The starting design was a 67-residue helical minibinder, modelled against a nuclear transport factor 2 family protein from Flavobacteriaceae.

Target sequence: MLHSNLRDMKILVCLLVIITGFSADAQETPEETAAKKTVESFFVAFHDQDSIALRELAHPSITMQSIAEDEEGNVNLTTDTYSDFIKAISSIPETTKFEEKLHSFEIKVNGPLANVITTYSFFVNGELSHCGVNSFQLFKEEDSWKIIYIVDTRSKEDCDSSIQFRIKN

Starting binder sequence: DPAVEALSPEQQAFLRRLLRQFDRRYGGDPSLSDEEKERKRAVTKETATAILAAGSPGFVFFFFFLP

All structures and binding changes described here were computed, not observed in an experiment.

The binder met the target mainly through its third and fourth helices. Along helix 3, Glu46, Thr47, Ala50, Ile51 and Ala54 followed a target helix and the loop after it, from Lys87 to Thr96. Helix 4 set Phe59, Phe62 and Phe63 against a largely nonpolar surface that included the target's Phe85, Ile89, Phe98 and Phe122. The binder's tail ran past target Arg154 and Lys156, while binder Arg24 and Lys40 formed salt bridges with target Glu71 and Glu127, respectively. Each mutant was made from, and compared with, the best design so far, called the template.

The F62L mutant was predicted to bind the target worse than the starting template. In helix 4, the binder's Phe62 had rested against target Phe122 and Arg154. Leucine is also hydrophobic, but it lacks the broad, flat face that suits an aromatic or arginine neighbour. That explanation is only an inference, since the mutant could not be placed reliably on the target.

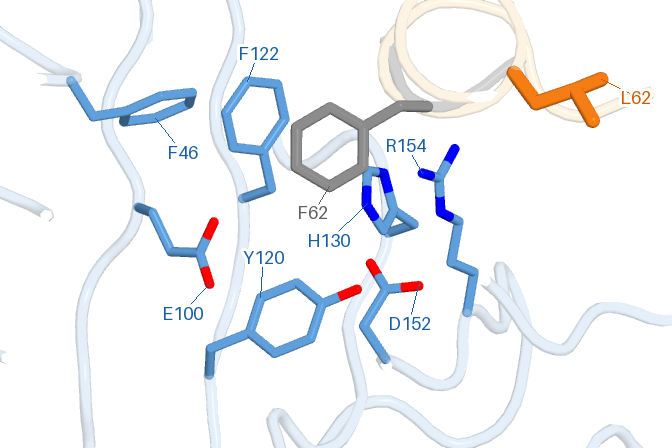
The F62L edit, with the old side chain in gray, the new one in orange and target residues, including Tyr120, Phe122 and Arg154, in blue. Only one of the repeated predictions is pictured each time, with dashes for its possible hydrogen bonds; the description keeps to bonds found in a majority of the models.

I51H, in helix 3 of the binder, greatly weakened predicted binding. Ile51 had lain against the target's Ile92, a pairing of branched hydrocarbon side chains. The mutant had no dependable pose, but a polar imidazole ring is plausibly a poor match for such a spot in both shape and chemistry.

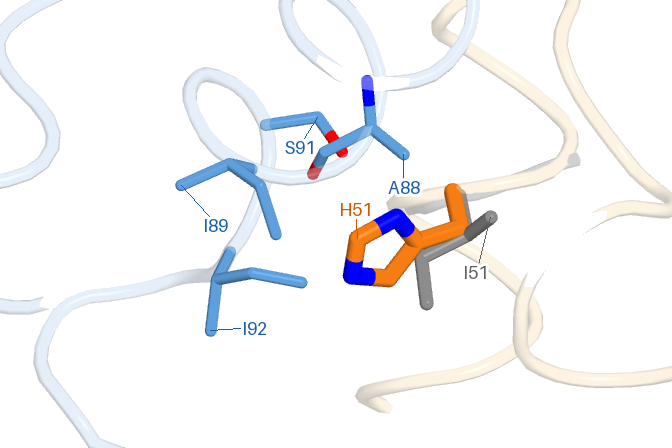
I51H laid onto the template's pose, near target Ala88, Ile89, Ser91 and Ile92.

When A54L was made, modelled binding went down sharply. The binder's Ala54, further along helix 3, had touched target Lys87 with nothing larger than a methyl group for a side chain. Leucine may have held the helices apart, although the model gave no trustworthy arrangement in which to check.

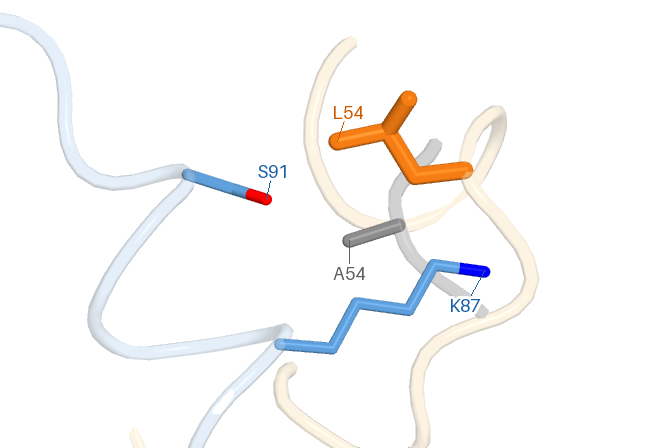
A54L beside target Lys87 and Ser91.

According to the structural model, F65E left binding about the same, so the template stayed. In the binder's tail, glutamate kept the contacts Phe65 had made with target His130, Arg154 and Lys156, including the backbone hydrogen bond to Lys156, but not the contact with Ser155. Elsewhere, binder Ser56 lost its hydrogen bond to target Asp84, and binder Pro67 left target Lys156. An aromatic ring seemed dispensable in this polar, basic neighbourhood.

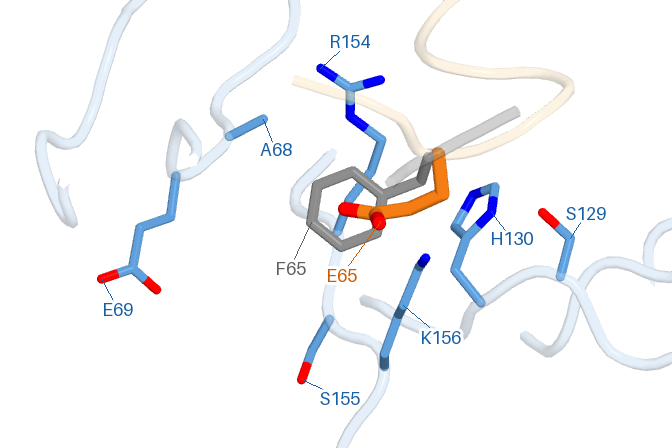
F65E among target His130, Arg154, Ser155 and Lys156.

With F63A, the binder's predicted hold on the target loosened. Phe63 had reached from helix 4 into a cluster of target Ile89, Ile92, Phe98 and Phe122, while its backbone hydrogen-bonded to target Ser129. The mutant's position was uncertain, but cutting the ring back to a methyl group would presumably leave that hydrophobic space unfilled.

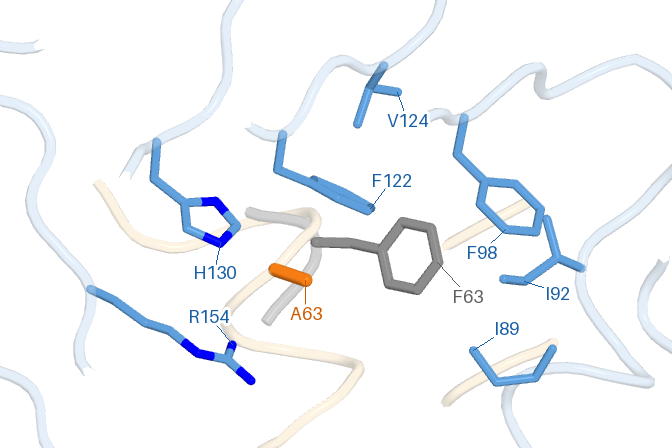
F63A facing target Ile89, Ile92, Phe98 and Phe122.

The T47R mutant was computed to bind far worse. On helix 3, the binder's Thr47 had both nestled against target Thr96 and hydrogen-bonded to it. Arginine can donate hydrogen bonds too, but from the end of a long, charged side chain that probably did not fit so close an approach. No credible pose emerged.

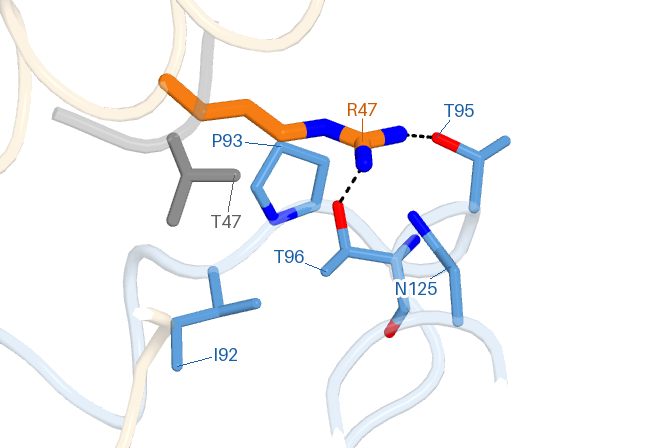
T47R near target Pro93, Thr95 and Thr96.

F63L in the binder's fourth helix weakened modelled binding and left the complex poorly defined. Leucine retained much more hydrophobic bulk than alanine, yet it too fell short of phenylalanine. Taken together, these mutants suggested that the target cluster around Phe98 and Phe122 favored the size and shape of a ring, beyond simple greasiness.

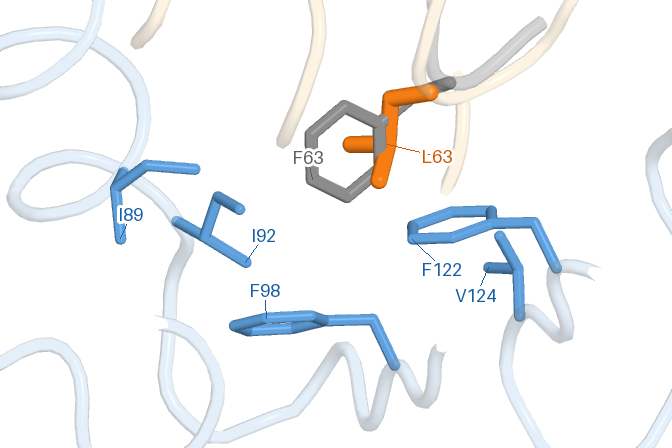
F63L with target Ile89, Ile92, Phe98, Phe122 and Val124.

Making T47N sent predicted binding steeply down. Asparagine is neutral and much shorter than arginine, so charge and length alone could not account for both results at this binder position. Threonine's compact, branched shape may have placed its hydroxyl and methyl groups particularly well against target Thr96. The asparagine's own contacts could not be assigned with confidence.

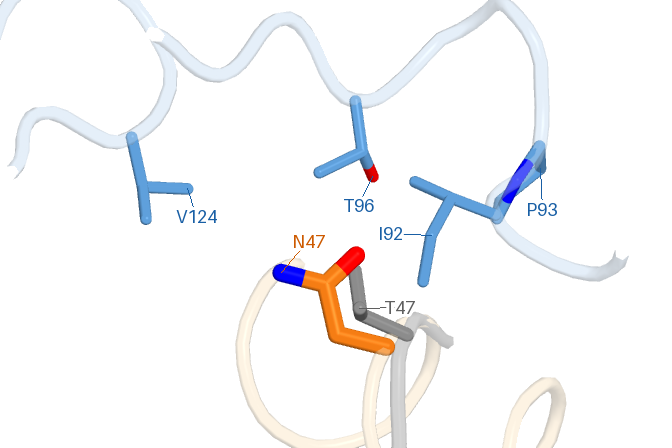
T47N laid onto the template's pose, beside target Ile92, Pro93 and Thr96.

In the structural model, A50I decreased binding by a wide margin. The binder's Ala50 had sat so near target Ser91 that the pair shared a backbone hydrogen bond as well as direct packing. The mutant found no reliable placement, and the likely lesson resembled that of A54L: this face of helix 3 had little room for added bulk.

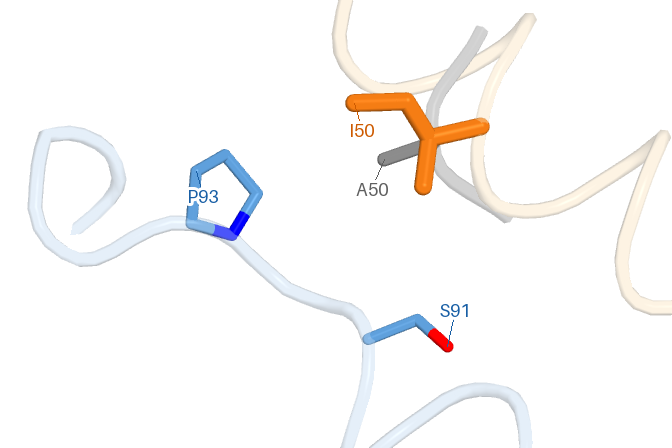
A50I next to target Ser91 and Pro93.

With I51T, the computed hold on the target loosened greatly, and the pose became uncertain. Threonine branches at the same carbon as isoleucine but is shorter and carries a hydroxyl. Since both a small polar residue and the larger histidine fared badly, the contact with target Ile92 appeared to need a well-fitted nonpolar side chain.

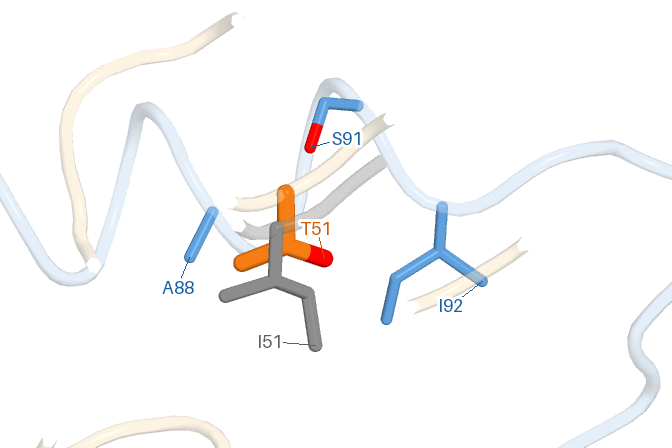
I51T near target Ala88, Ser91 and Ile92.

The S56D mutant was expected to bind the target far worse. Ser56, in the binder loop between helices 3 and 4, had touched target Asp84 and Ala88 and hydrogen-bonded to the Asp84 backbone. F65E had shed that bond at no evident cost, so placing a negative charge beside Asp84 was the likelier problem, though there was no firm pose to confirm it.

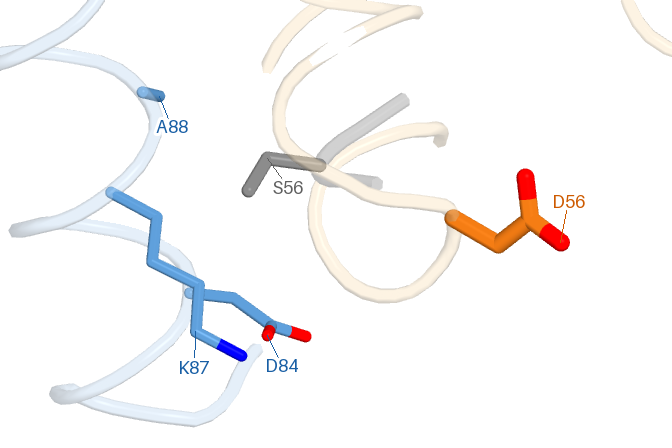
S56D laid onto the template's pose, by target Asp84, Lys87 and Ala88.

E46N, on the binder's third helix, left predicted binding essentially as it was. Glu46 had leaned on target Pro93 and hydrogen-bonded to Thr95, whereas the shorter asparagine made no lasting contact with the target. A visible hydrogen bond can be worth little, perhaps because water serves its partners about as well. The edit was not kept.

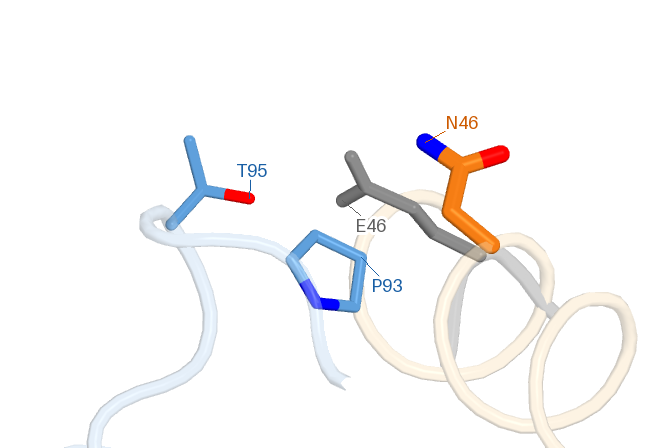
E46N beside target Pro93 and Thr95.

When F59M was made in this template, computed binding stayed roughly put, and the template was unchanged. Like the phenylalanine it replaced in helix 4, methionine lay against target Phe85 and Ala88, and it also reached target Asp80. A flexible nonpolar chain could apparently stand in for the ring here.

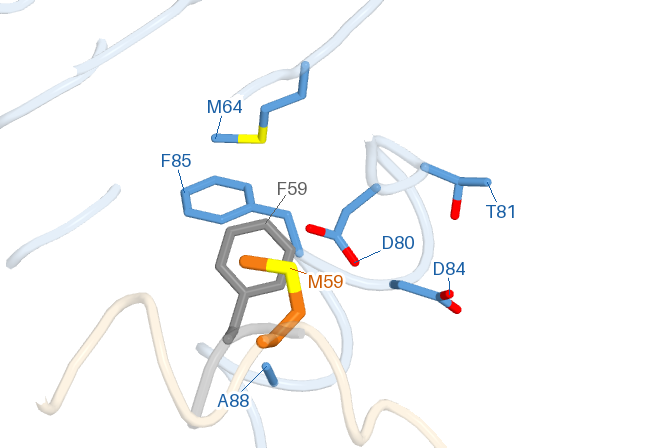
F59M with target Asp80, Phe85 and Ala88.

According to the model, V43F decreased binding severely. Val43, in the binder's helix 3, had only grazed target Thr96, Val124 and Asn125. Light contact does not guarantee spare room, and a rigid ring may have collided with those residues or with the binder itself. The mutant's placement was too doubtful to tell.

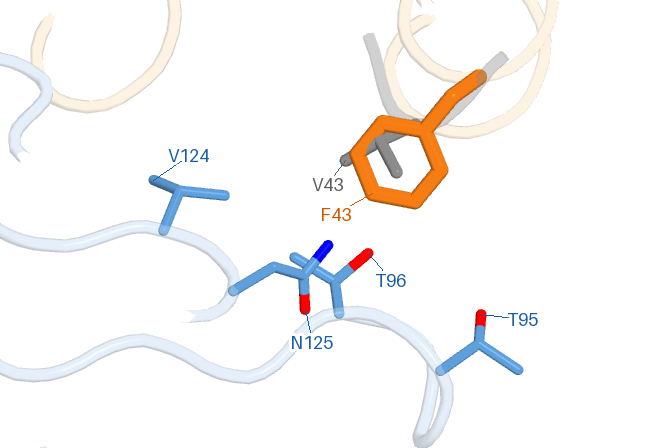
V43F near target Thr96, Val124 and Asn125.

With V43M, the predicted hold was about unchanged, and the edit was not carried forward. Methionine merely brushed target Asn125, and binder Phe61 lost its backbone hydrogen bond to target Arg154. Position 43 could thus accept something longer than valine, possibly because methionine can bend away where phenylalanine cannot.

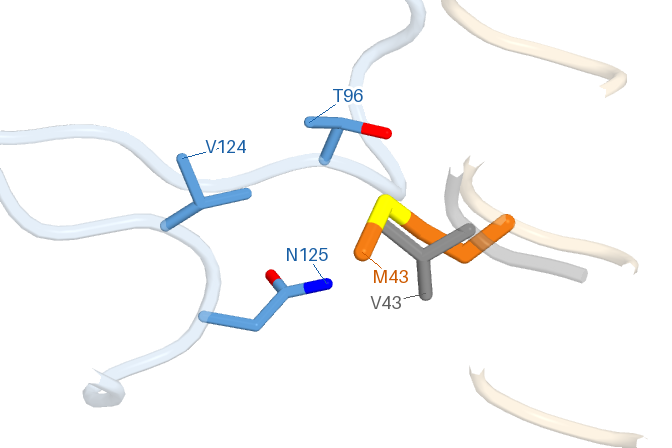
V43M near target Thr96, Val124 and Asn125.

The F65N mutant was predicted to bind the target far better, and it became the template. Phe65 had lain along target His130 and the stretch from Arg154 to Lys156. Asn65 stayed against His130 and, in place of the backbone bond to Lys156, hydrogen-bonded to Arg154 and to the backbone of target Ser129. Binder Leu66 added a backbone hydrogen bond to Arg154, while binder Phe59 and Phe63 gained contact with target Phe46 and Thr96, respectively.

In exchange, the binder gave up the Arg24 salt bridge, the Ser56 hydrogen bond and the contact of Pro67 with target Lys156. Because glutamate at position 65 had brought no gain, removing the ring was evidently not enough. Asparagine's short amide, able both to donate and to accept hydrogen bonds, probably let the tail seat more favorably.

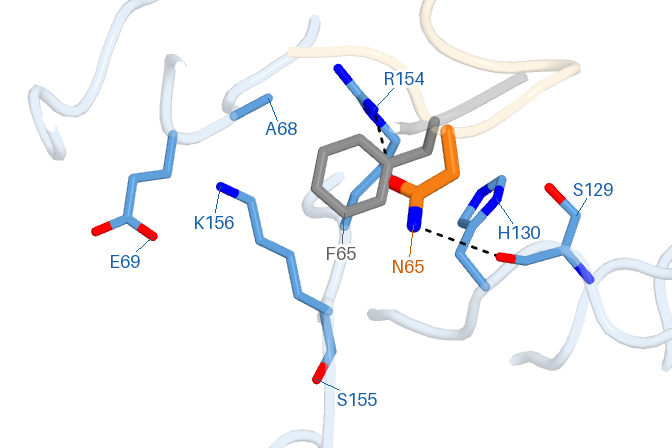
F65N among target Ser129, His130, Arg154 and Lys156.

F61A in helix 4 of the binder strengthened modelled binding, and it joined F65N in the template. Phe61 had engaged the target only through a backbone hydrogen bond to Arg154, a residue that Ala61 scarcely reached, so the local contacts did not explain the gain. Further away, binder Ala50 picked up target Pro93 and binder Phe59 picked up target Ile92. Removing a bulky ring with no packing role at the interface may have let the helices settle differently.

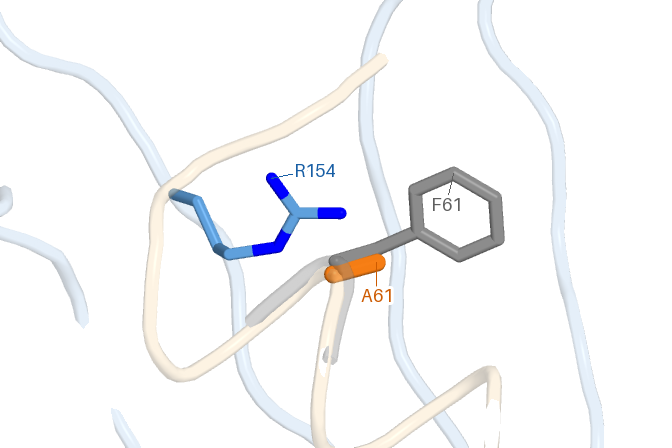
F61A beside target Arg154.

When F59M was made in the template carrying F61A/F65N, predicted binding went up, and the edit was kept. By then the binder's Phe59 touched target Phe46, Phe85, Ala88, Ile89 and Ile92, of which methionine retained only Phe85 and Ala88. Binder Glu46 gained a hydrogen bond to target Thr95, and binder Ala54 met target Ala88. Meanwhile binder Gln21 lost a hydrogen bond to target Glu71, and binder Thr47 and Ala50 drew away from target Pro93.

These trades offered no clear reason for the improvement, though a more pliable side chain might have eased the fit of helix 3. The same edit had been neutral in the starting design, which showed that its predicted value depended on the surrounding sequence.

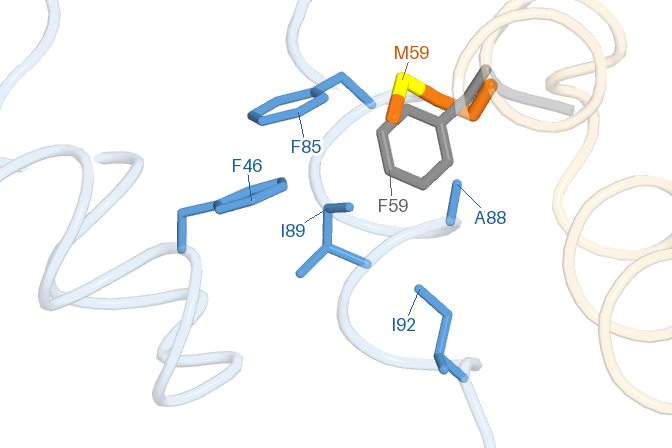
F59M with target Phe46, Phe85, Ala88, Ile89 and Ile92.

By the structural model's account, A54N decreased binding, and it was not retained. The binder's Ala54 had fitted against target Lys87 and Ala88; asparagine kept Lys87 but exchanged Ala88 for Ser91. Nonpolar leucine had also done badly here in the starting design, so size seemed the common difficulty.

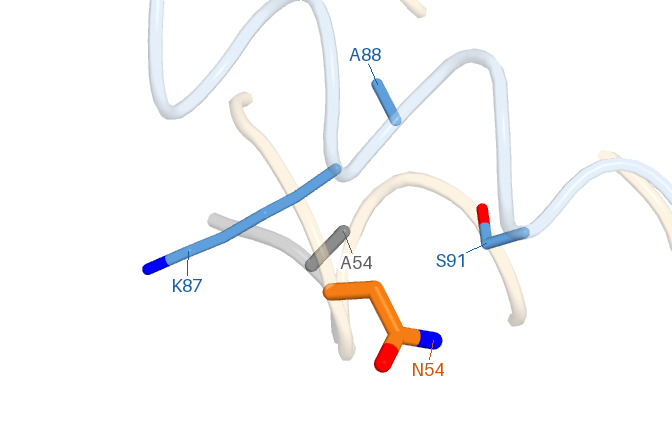
A54N next to target Lys87, Ala88 and Ser91.

The best design overall was F59M/F61A/F65N, which had a confidently modelled interface and was predicted to bind far better than the start.

Final binder sequence: DPAVEALSPEQQAFLRRLLRQFDRRYGGDPSLSDEEKERKRAVTKETATAILAAGSPGMVAFFFNLP

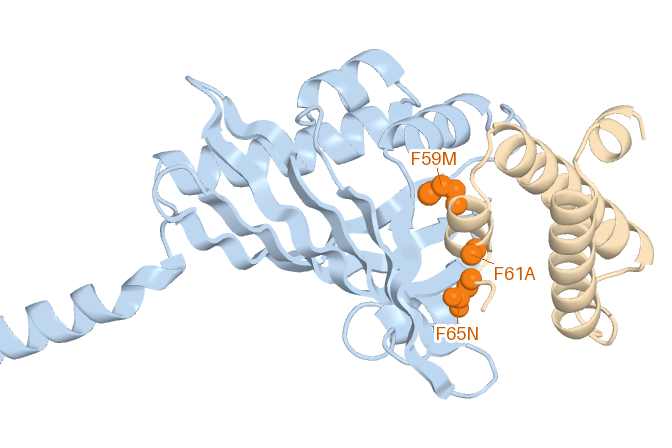
The whole final complex, with the target in pale blue, the binder in pale orange and the F59M/F61A/F65N side chains as orange spheres.

For this target, the predictions favored a binder with a hydrophobic centre, a close-fitting helix and a hydrogen-bonding tail. At the centre, phenylalanine was preferred to leucine at both binder positions 62 and 63. In the final model, Phe62 lay against target Tyr120, Phe122, His130 and Asp152, and Phe63 against target Ile89, Ile92, Phe98 and Phe122. On helix 3, the preferred residues were nonpolar Ile51 against target Ile92, compact Thr47 bonded to target Thr96, and small alanines at 50 and 54. The largest predicted gain came from a short, neutral amide at binder position 65, beside target His130 and Arg154. With that in place, alanine was favored at 61, and then flexible methionine at 59.

Binder position 46 tolerated asparagine and position 43 tolerated methionine, without benefit. The predictions argued against a rigid ring at 43, arginine or asparagine at 47, added bulk at 50 or 54, polar residues at 51, a negative charge at 56 beside target Asp84, and trimming the aromatic side chains at 62 and 63.